# Shaping a minibinder for a bacterial response regulator

The target is a response regulator from Actinomycetota, possibly a single domain of the full protein. Its site combines a helical stretch with nearby loops, mixing hydrophobic and acidic side chains.

Target sequence: MMDQVRVVIAEDEAIIRLDLRETLESSGYIVVAETGRGDEAVKLVSHHKPDVVILDVKMPGVDGIQAAREIASVEDTAVVILTAFSQRELIDEAVDAGALAYLVKPFEQSDLVPAIEIARRRHQEMRELSDQAKTLEERLEARKLIEKAKGFLVEKNSISENEAFKFIQKTAMSTRKAMVDIAQEIISENLE

Starting binder, 63 residues: SEAEIRMIEKSLILLTFIAERKPPGAEDRFMRLFNALMELVESEEHKRILREIKKELLRIARS

In silico complex, binder last:
């Protein structure tokens, strides 16, 4: 369990950025980098691998919604969007871009901490679901490859499917390889 | 400049919020942010106006 959450800040107004940094630090977060530019925010997240990035909607370079899209697509970082009240209509776009929470400026510590913790929880839940889906997908692909290899063995060696399966199984055991690795070798040797 | 005016306006929204909400440590937070703003402002006329606004906002914060 990590003791302190690492945060990158992207906010183009220096005074608001200073207030945000101090509020985060007084709340027990570590601000590992800060910037006033959206394009730099993307680079800082890639470099520092923070747990959370906090992005203002309007920034020079790349705006905060575009930065969120770029970060959410490739980084293991929870995205929180800062918005002015006059920019609330952009919340749907921010969510579509991958933001997991938002805050309306100006805010209190009592608004900031829950928004970060909600974003972190949502991020973790999404990663767990993604990991489960990949595992199931990998298992289904392995079965498909084994069935294909069985088909080659049945056709070329005039044996039953059960005999083909046992051959793959025994070969995997004797060579200390996964059955899917044996199946791929069989497929490679019999490519169409 | 127009960029300086916009920075001041956005900073004053935050400073006004702090003065009105009076969270714990509000005066220290206000003063740290106000002093940082004064270091960034270049126009002496804008600095003069900000000092007047500071007086009014601190009166609110202390009421």
């Amino acid at each position: 369990m990590m003791d302190q959450v690492r945060v990158v800040i992207a906010e183009d107004e220096a005074i608001i950025r200073l207030d945000l940094r101090e509020t985060l630090e007084s709340s027990g977060y570590i601000v590992v980098a800060e910037t006033g530019r959206g394009d730099e925010a993307v680079k800082l997240v890639s470099h520092h691998k923070p747990d959370v990035v906090i992005l203002d909607v309007k920034m020079p370079g790349v705006d905060g919604i575009q930065a969120a899209r770029e970060i959410a697509s490739v980084e293991d970082t929870a995205v929180v969007i800062l918005t002015a009240f006059s920019q609330r209509e952009l919340i749907d776009e921010a969510v579509d871009a991958g933001a997991l929470a938002y805050l309306v400026k100006p805010f209190e510590q009592s608004d900031l901490v829950p928004a970060i913790e909600i974003a972190r929880r949502r991020h973790q839940e999404m990663r767990e679901l993604s990991d489960q889906a990949k595992t199931l997908e990998e298992r289904l692909e392995a079965r498909k490859l084994i069935e294909k290899a069985k088909g080659f063995l049945v056709e070329k060696n005039s044996i039953s499917e059960n005999e083909a399966f046992k051959f793959i199984q025994k070969t995997a055991m004797s060579t200390r390889k996964a059955m899917v690795d044996i199946a791929q070798e069989i497929i490679s040797e019999n490519l169409e | 400049s127009e960029a300086e005016i916009r920075m001041i306006e956005k900073s004053l929204i935050l400073l006004t919020f702090i003065a009105e909400r009076k969270p714990p440590g509000a005066e220290d937070r206000f003063m740290r942010l106000f002093n940082a703003l004064m270091e960034l402002v270049e126009s002496e006329e804008h600095k003069r106006i900000l000092r007047e606004i500071k007086k009014e906002l601190l009166r609110i914060a202390r009421s």

On the target, Ala14, Ile15, Ile16, Leu18, Asp19 and Glu22 form the helical part, while Glu13, Pro106, Phe107 and Glu108 lie in loops. All structures and outcomes here are computed, with no experiment behind them. Each trial modifies the incumbent, the best design so far, and is judged against it.

## Trial 1

Could swapping Leu14 to Ala and Phe17 to Val boost binding?

Prediction: No, it likely reduces binding.

In the binder's first helix, Leu14 rests against target Ile16 and Asp19, while Phe17 covers target Pro106, Phe107 and Glu108. The variant cannot be placed reliably. Smaller side chains probably leave these surfaces unfilled, though neither swap can be blamed individually.

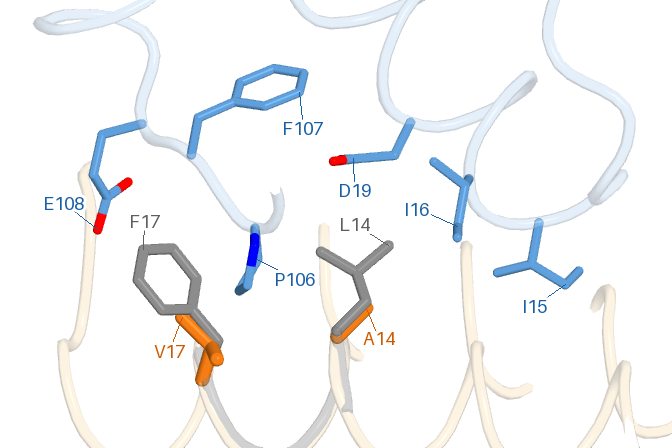
Leu14 to Ala and Phe17 to Val on the earlier pose, with old side chains gray, new ones orange, and target residues including Ile16 and Phe107 blue. These views use one predicted model apiece and draw its polar contacts as dashes; the discussion ignores those that don't recur across predictions.

## Trial 2

With Met7 to Val and Ile13 to Arg, does the binder hold more tightly or more loosely?

Prediction: Neither; it binds about as well.

Both sit in the first helix. Position 7 only grazes target Glu13 either way, and Arg13 gives up the isoleucine's contact with target Pro106, suggesting that contact is dispensable. The incumbent stays.

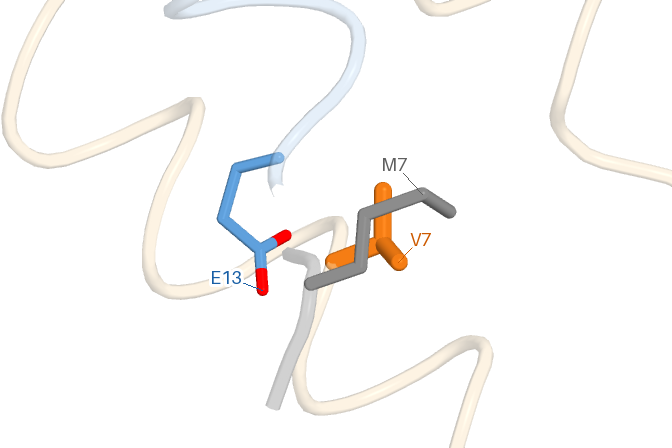
Met7 to Val beside target Glu13.

## Trial 3

Briefly, what does Ser43 to Asp do to binding?

Prediction: It improves it.

Neither residue at this binder loop position keeps a contact with the target, so contacts don't explain the gain. Asp43 is carried forward.

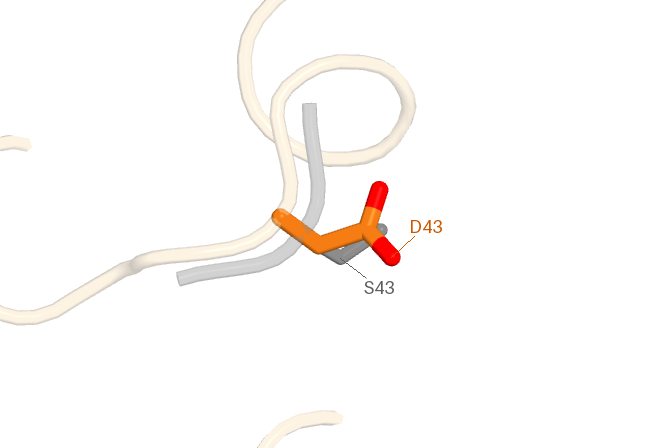
Ser43 to Asp, with no target residue close enough to draw.

## Trial 4

After swapping Arg29 to Trp, does binding go down?

Prediction: Yes, it goes down sharply.

Arg29, in the binder's second helix, forms a salt bridge with target Asp19. With tryptophan, no dependable binding arrangement emerges, plausibly because a bulky, neutral ring cannot replace that charge pairing.

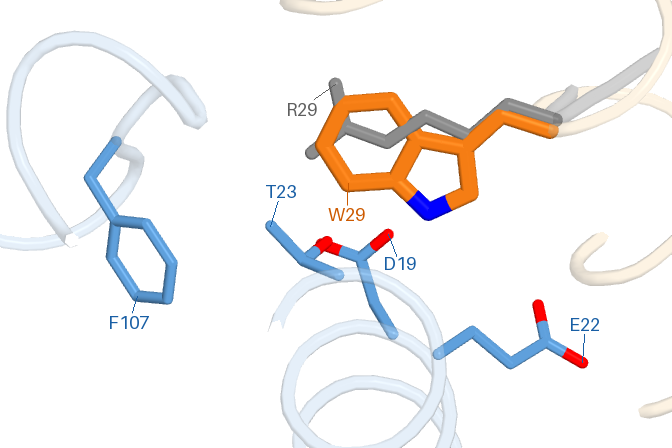
Arg29 to Trp on the earlier pose, near target Asp19, Glu22 and Phe107.

## Trial 5

Do Pro23 to Gly and Lys54 to Arg strengthen or weaken the complex?

Prediction: They do neither.

Binder positions 23, in a loop, and 54, in the third helix, make no lasting target contact before or after. Elsewhere, binder Arg21 settles against target Glu108 while binder Ile13 leaves target Pro106, perhaps an even trade. Neither swap is kept.

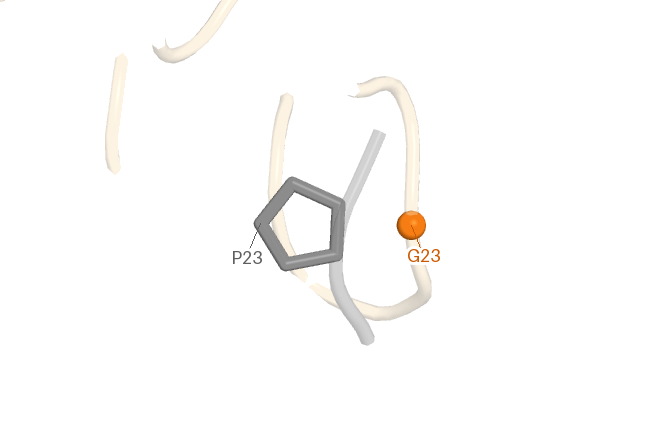
Pro23 to Gly, with no target residue in drawing range.

## Trial 6

Could Lys54 to Arg alone boost binding?

Prediction: No, binding likely stays level.

One positive side chain replaces another without engaging the target, and the incumbent stands.

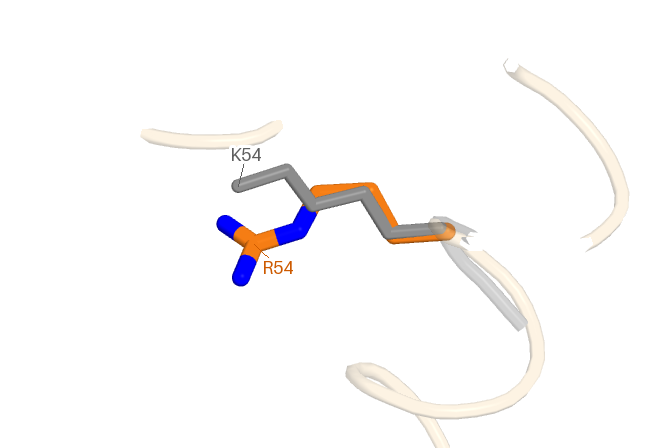
Lys54 to Arg, with no target residue nearby.

## Trial 7

Does the Arg29 to Phe variant bind more tightly or more loosely than the incumbent?

Prediction: Far more loosely.

Like tryptophan, phenylalanine cannot form the salt bridge to target Asp19, and the binder's placement becomes uncertain. The smaller ring fares badly too, which points toward the loss of arginine's charge and hydrogen bonding.

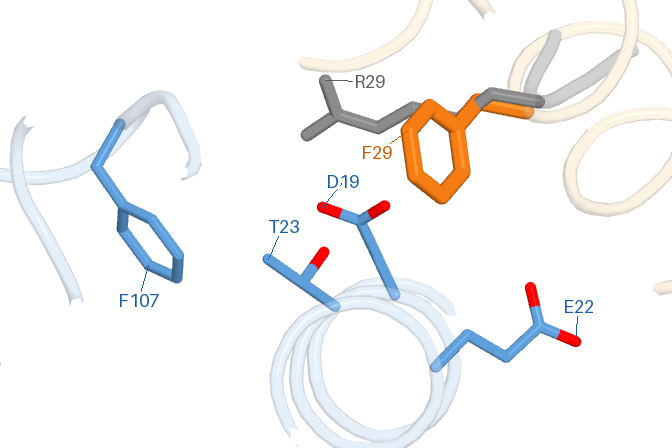
Arg29 to Phe on the earlier pose, near target Asp19, Glu22 and Phe107.

## Trial 8

In short, how does Ser11 to Asp affect binding?

Prediction: It impairs it.

Ser11, in the binder's first helix, tucks against target Ile15. The variant has no trustworthy docked structure, probably because burying a charge against a hydrophobic side chain is costly.

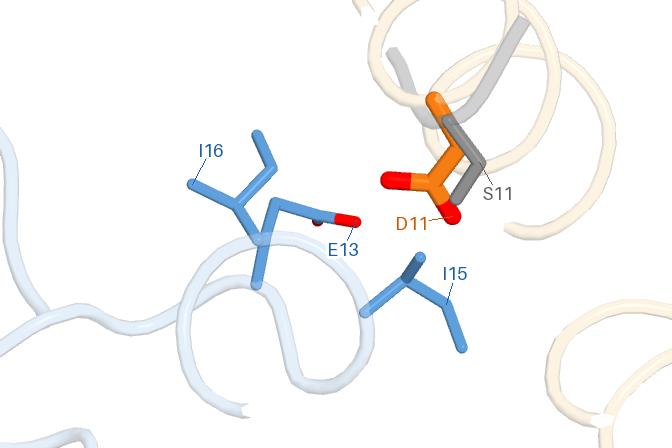
Ser11 to Asp beside target Glu13, Ile15 and Ile16.

## Trial 9

After Pro23 to Ser and Arg32 to Leu, does binding drop?

Prediction: No, it goes up instead.

The binder's Ser23 hydrogen-bonds to target Glu108, which proline's side chain cannot do. In the second helix, Leu32 lies against target Glu22, replacing arginine's salt bridge. Either change could account for the gain, and both join the incumbent.

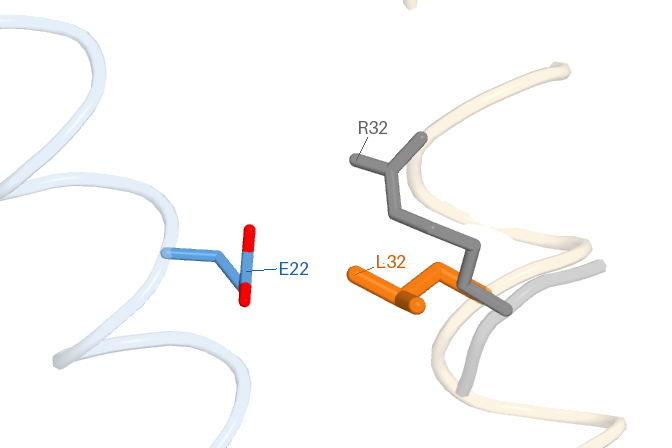
Arg32 to Leu beside target Glu22.

## Trial 10

Could Ser11 to Asp boost binding in this updated incumbent?

Prediction: No, it likely reduces binding greatly.

Again the serine touching target Ile15 is replaced, and again no convincing complex forms. Repulsion from nearby target Glu13 may add to the cost of burying aspartate.

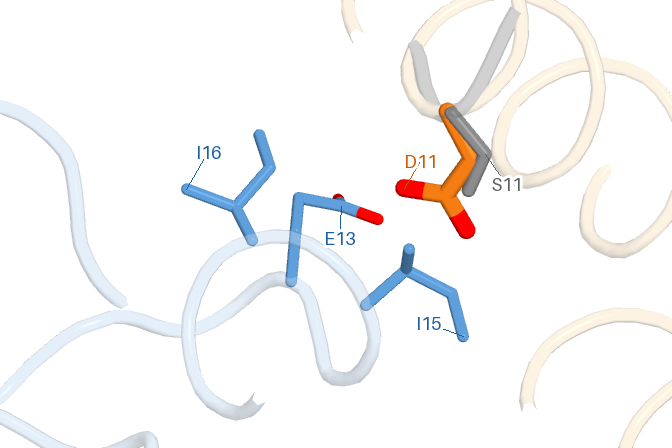
Ser11 to Asp on the earlier pose, near target Glu13, Ile15 and Ile16.

## Trial 11

Do Lys10 to Val and Leu14 to Phe strengthen or weaken the complex?

Prediction: They weaken it severely.

In the binder's first helix, Lys10 lies along target Glu13 and forms a salt bridge with it, while Leu14 meets target Ile16 and Asp19. The variant cannot be docked with confidence. Lost charge, crowding by the ring, or both may be responsible.

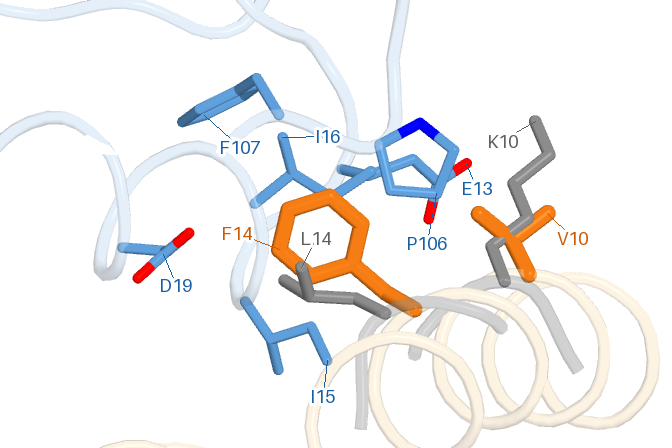
Lys10 to Val and Leu14 to Phe near target Glu13, Ile16 and Asp19.

## Trial 12

With Glu20 to Arg and Ala61 to Leu, does the binder hold more tightly or more loosely?

Prediction: More tightly than the incumbent.

These positions, in the first and third helices, have no persistent target contact in either version, so the reason is unclear. Extra positive charge might suit the acidic site, but the swaps are not tested separately. Both are kept.

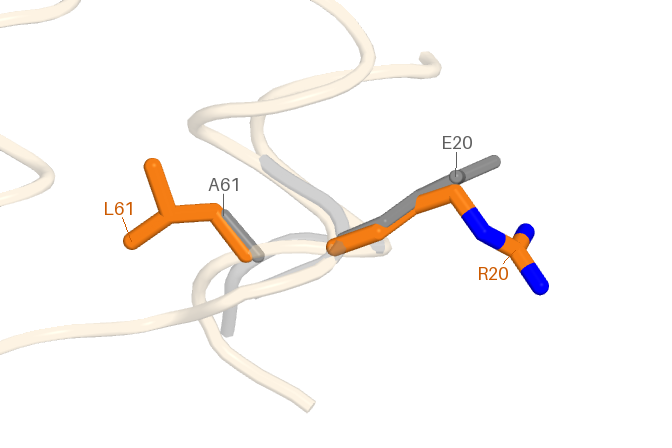
Glu20 to Arg and Ala61 to Leu, with no target residue close enough to show.

## Trial 13

Briefly, what do Phe17 to Leu and Arg29 to His do to binding?

Prediction: They impair it badly.

By now, binder Arg29 forms salt bridges with target Asp19 and Glu108 and hydrogen-bonds to the backbone of target Phe107. The shorter, mostly neutral histidine hydrogen-bonds to Asp19 and touches Glu22, but misses the target loop. Binder Leu17 retains target Pro106 and Glu108 but loses Phe107.

Binder Ile13 regains target Pro106, yet binder Leu14 and Ser23 lose their respective links to target Ile16 and Glu108. The pair seems to loosen a whole network.

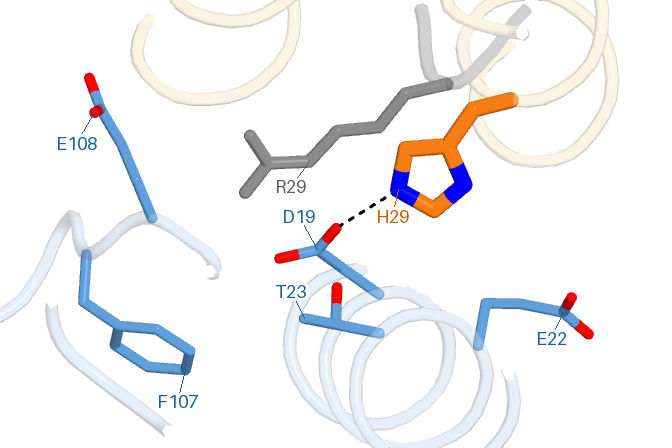
Arg29 to His near target Asp19, Glu22, Phe107 and Glu108.

## Trial 14

After swapping Ile13 to Glu, does binding go down?

Prediction: No, it rises.

In this incumbent, Ile13 of the first helix has no stable target contact, and glutamate adds none. The contacts leave the gain unexplained, and the swap is carried forward.

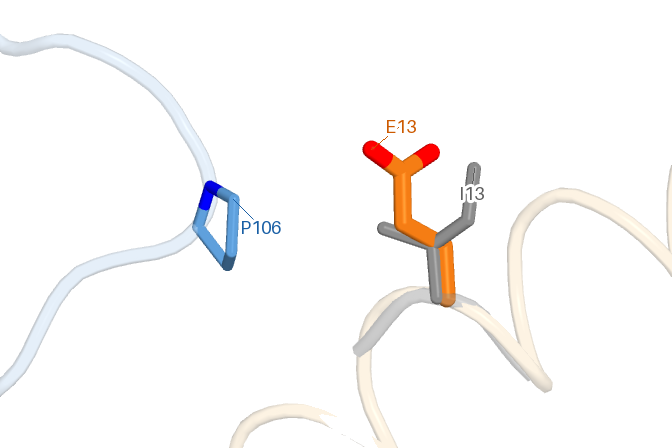
Ile13 to Glu near target Pro106.

## Trial 15

Do Leu32 to Ser and Leu33 to Met strengthen or weaken the complex?

Prediction: They weaken it.

In the binder's second helix, Ser32 trades packing against target Glu22 for a hydrogen bond, while Met33 keeps leucine's target partners, Ile15, Leu18 and Asp19. Binder Leu14 also slips off target Ile16. Looser packing is a plausible cause, though either swap could be behind it.

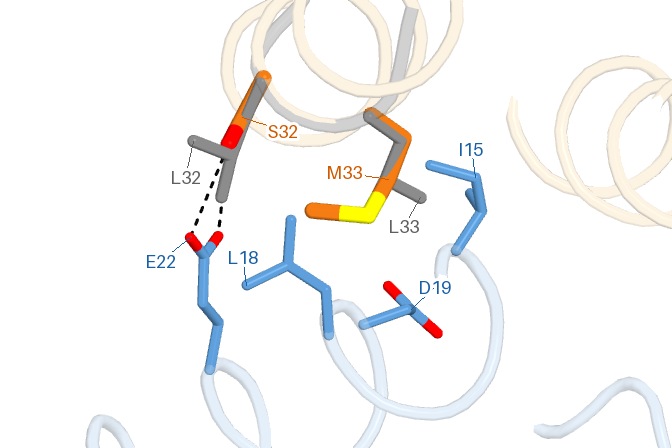
Leu32 to Ser and Leu33 to Met beside target Ile15, Leu18, Asp19 and Glu22.

## The resulting design

The best design comes from trial 14 and is predicted to bind far better than the start. It carries Ile13 to Glu, Glu20 to Arg, Pro23 to Ser, Arg32 to Leu, Ser43 to Asp and Ala61 to Leu.

Final sequence: SEAEIRMIEKSLELLTFIARRKSPGAEDRFMLLFNALMELVEDEEHKRILREIKKELLRILRS

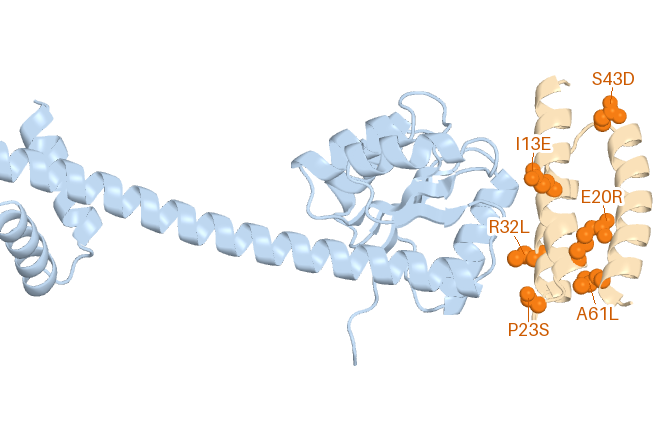
The final complex, with the target pale blue, the binder pale orange and the changed side chains as orange spheres.

## What this target wants

The predictions favor arginine at binder position 29, long and charged enough to link target Asp19 with the Phe107 and Glu108 loop, and a small, uncharged serine at 11 against target Ile15. Paired swaps also support keeping the binder's positive Lys10 by target Glu13, aliphatic Leu14 and Leu33 on the target helix, and aromatic Phe17 across the loop. Serine at 23 and leucine at 32 are favored together.

Binder Leu37 and Leu40 also cover target Ile15, and binder Arg21 pairs with target Glu108, though none is tested. Positions without direct contacts can improve predicted binding too.

The predictions argue against aromatic rings at binder position 29, aspartate at 11, and the tested combinations that resize Leu14, shrink Phe17 or replace both Leu32 and Leu33.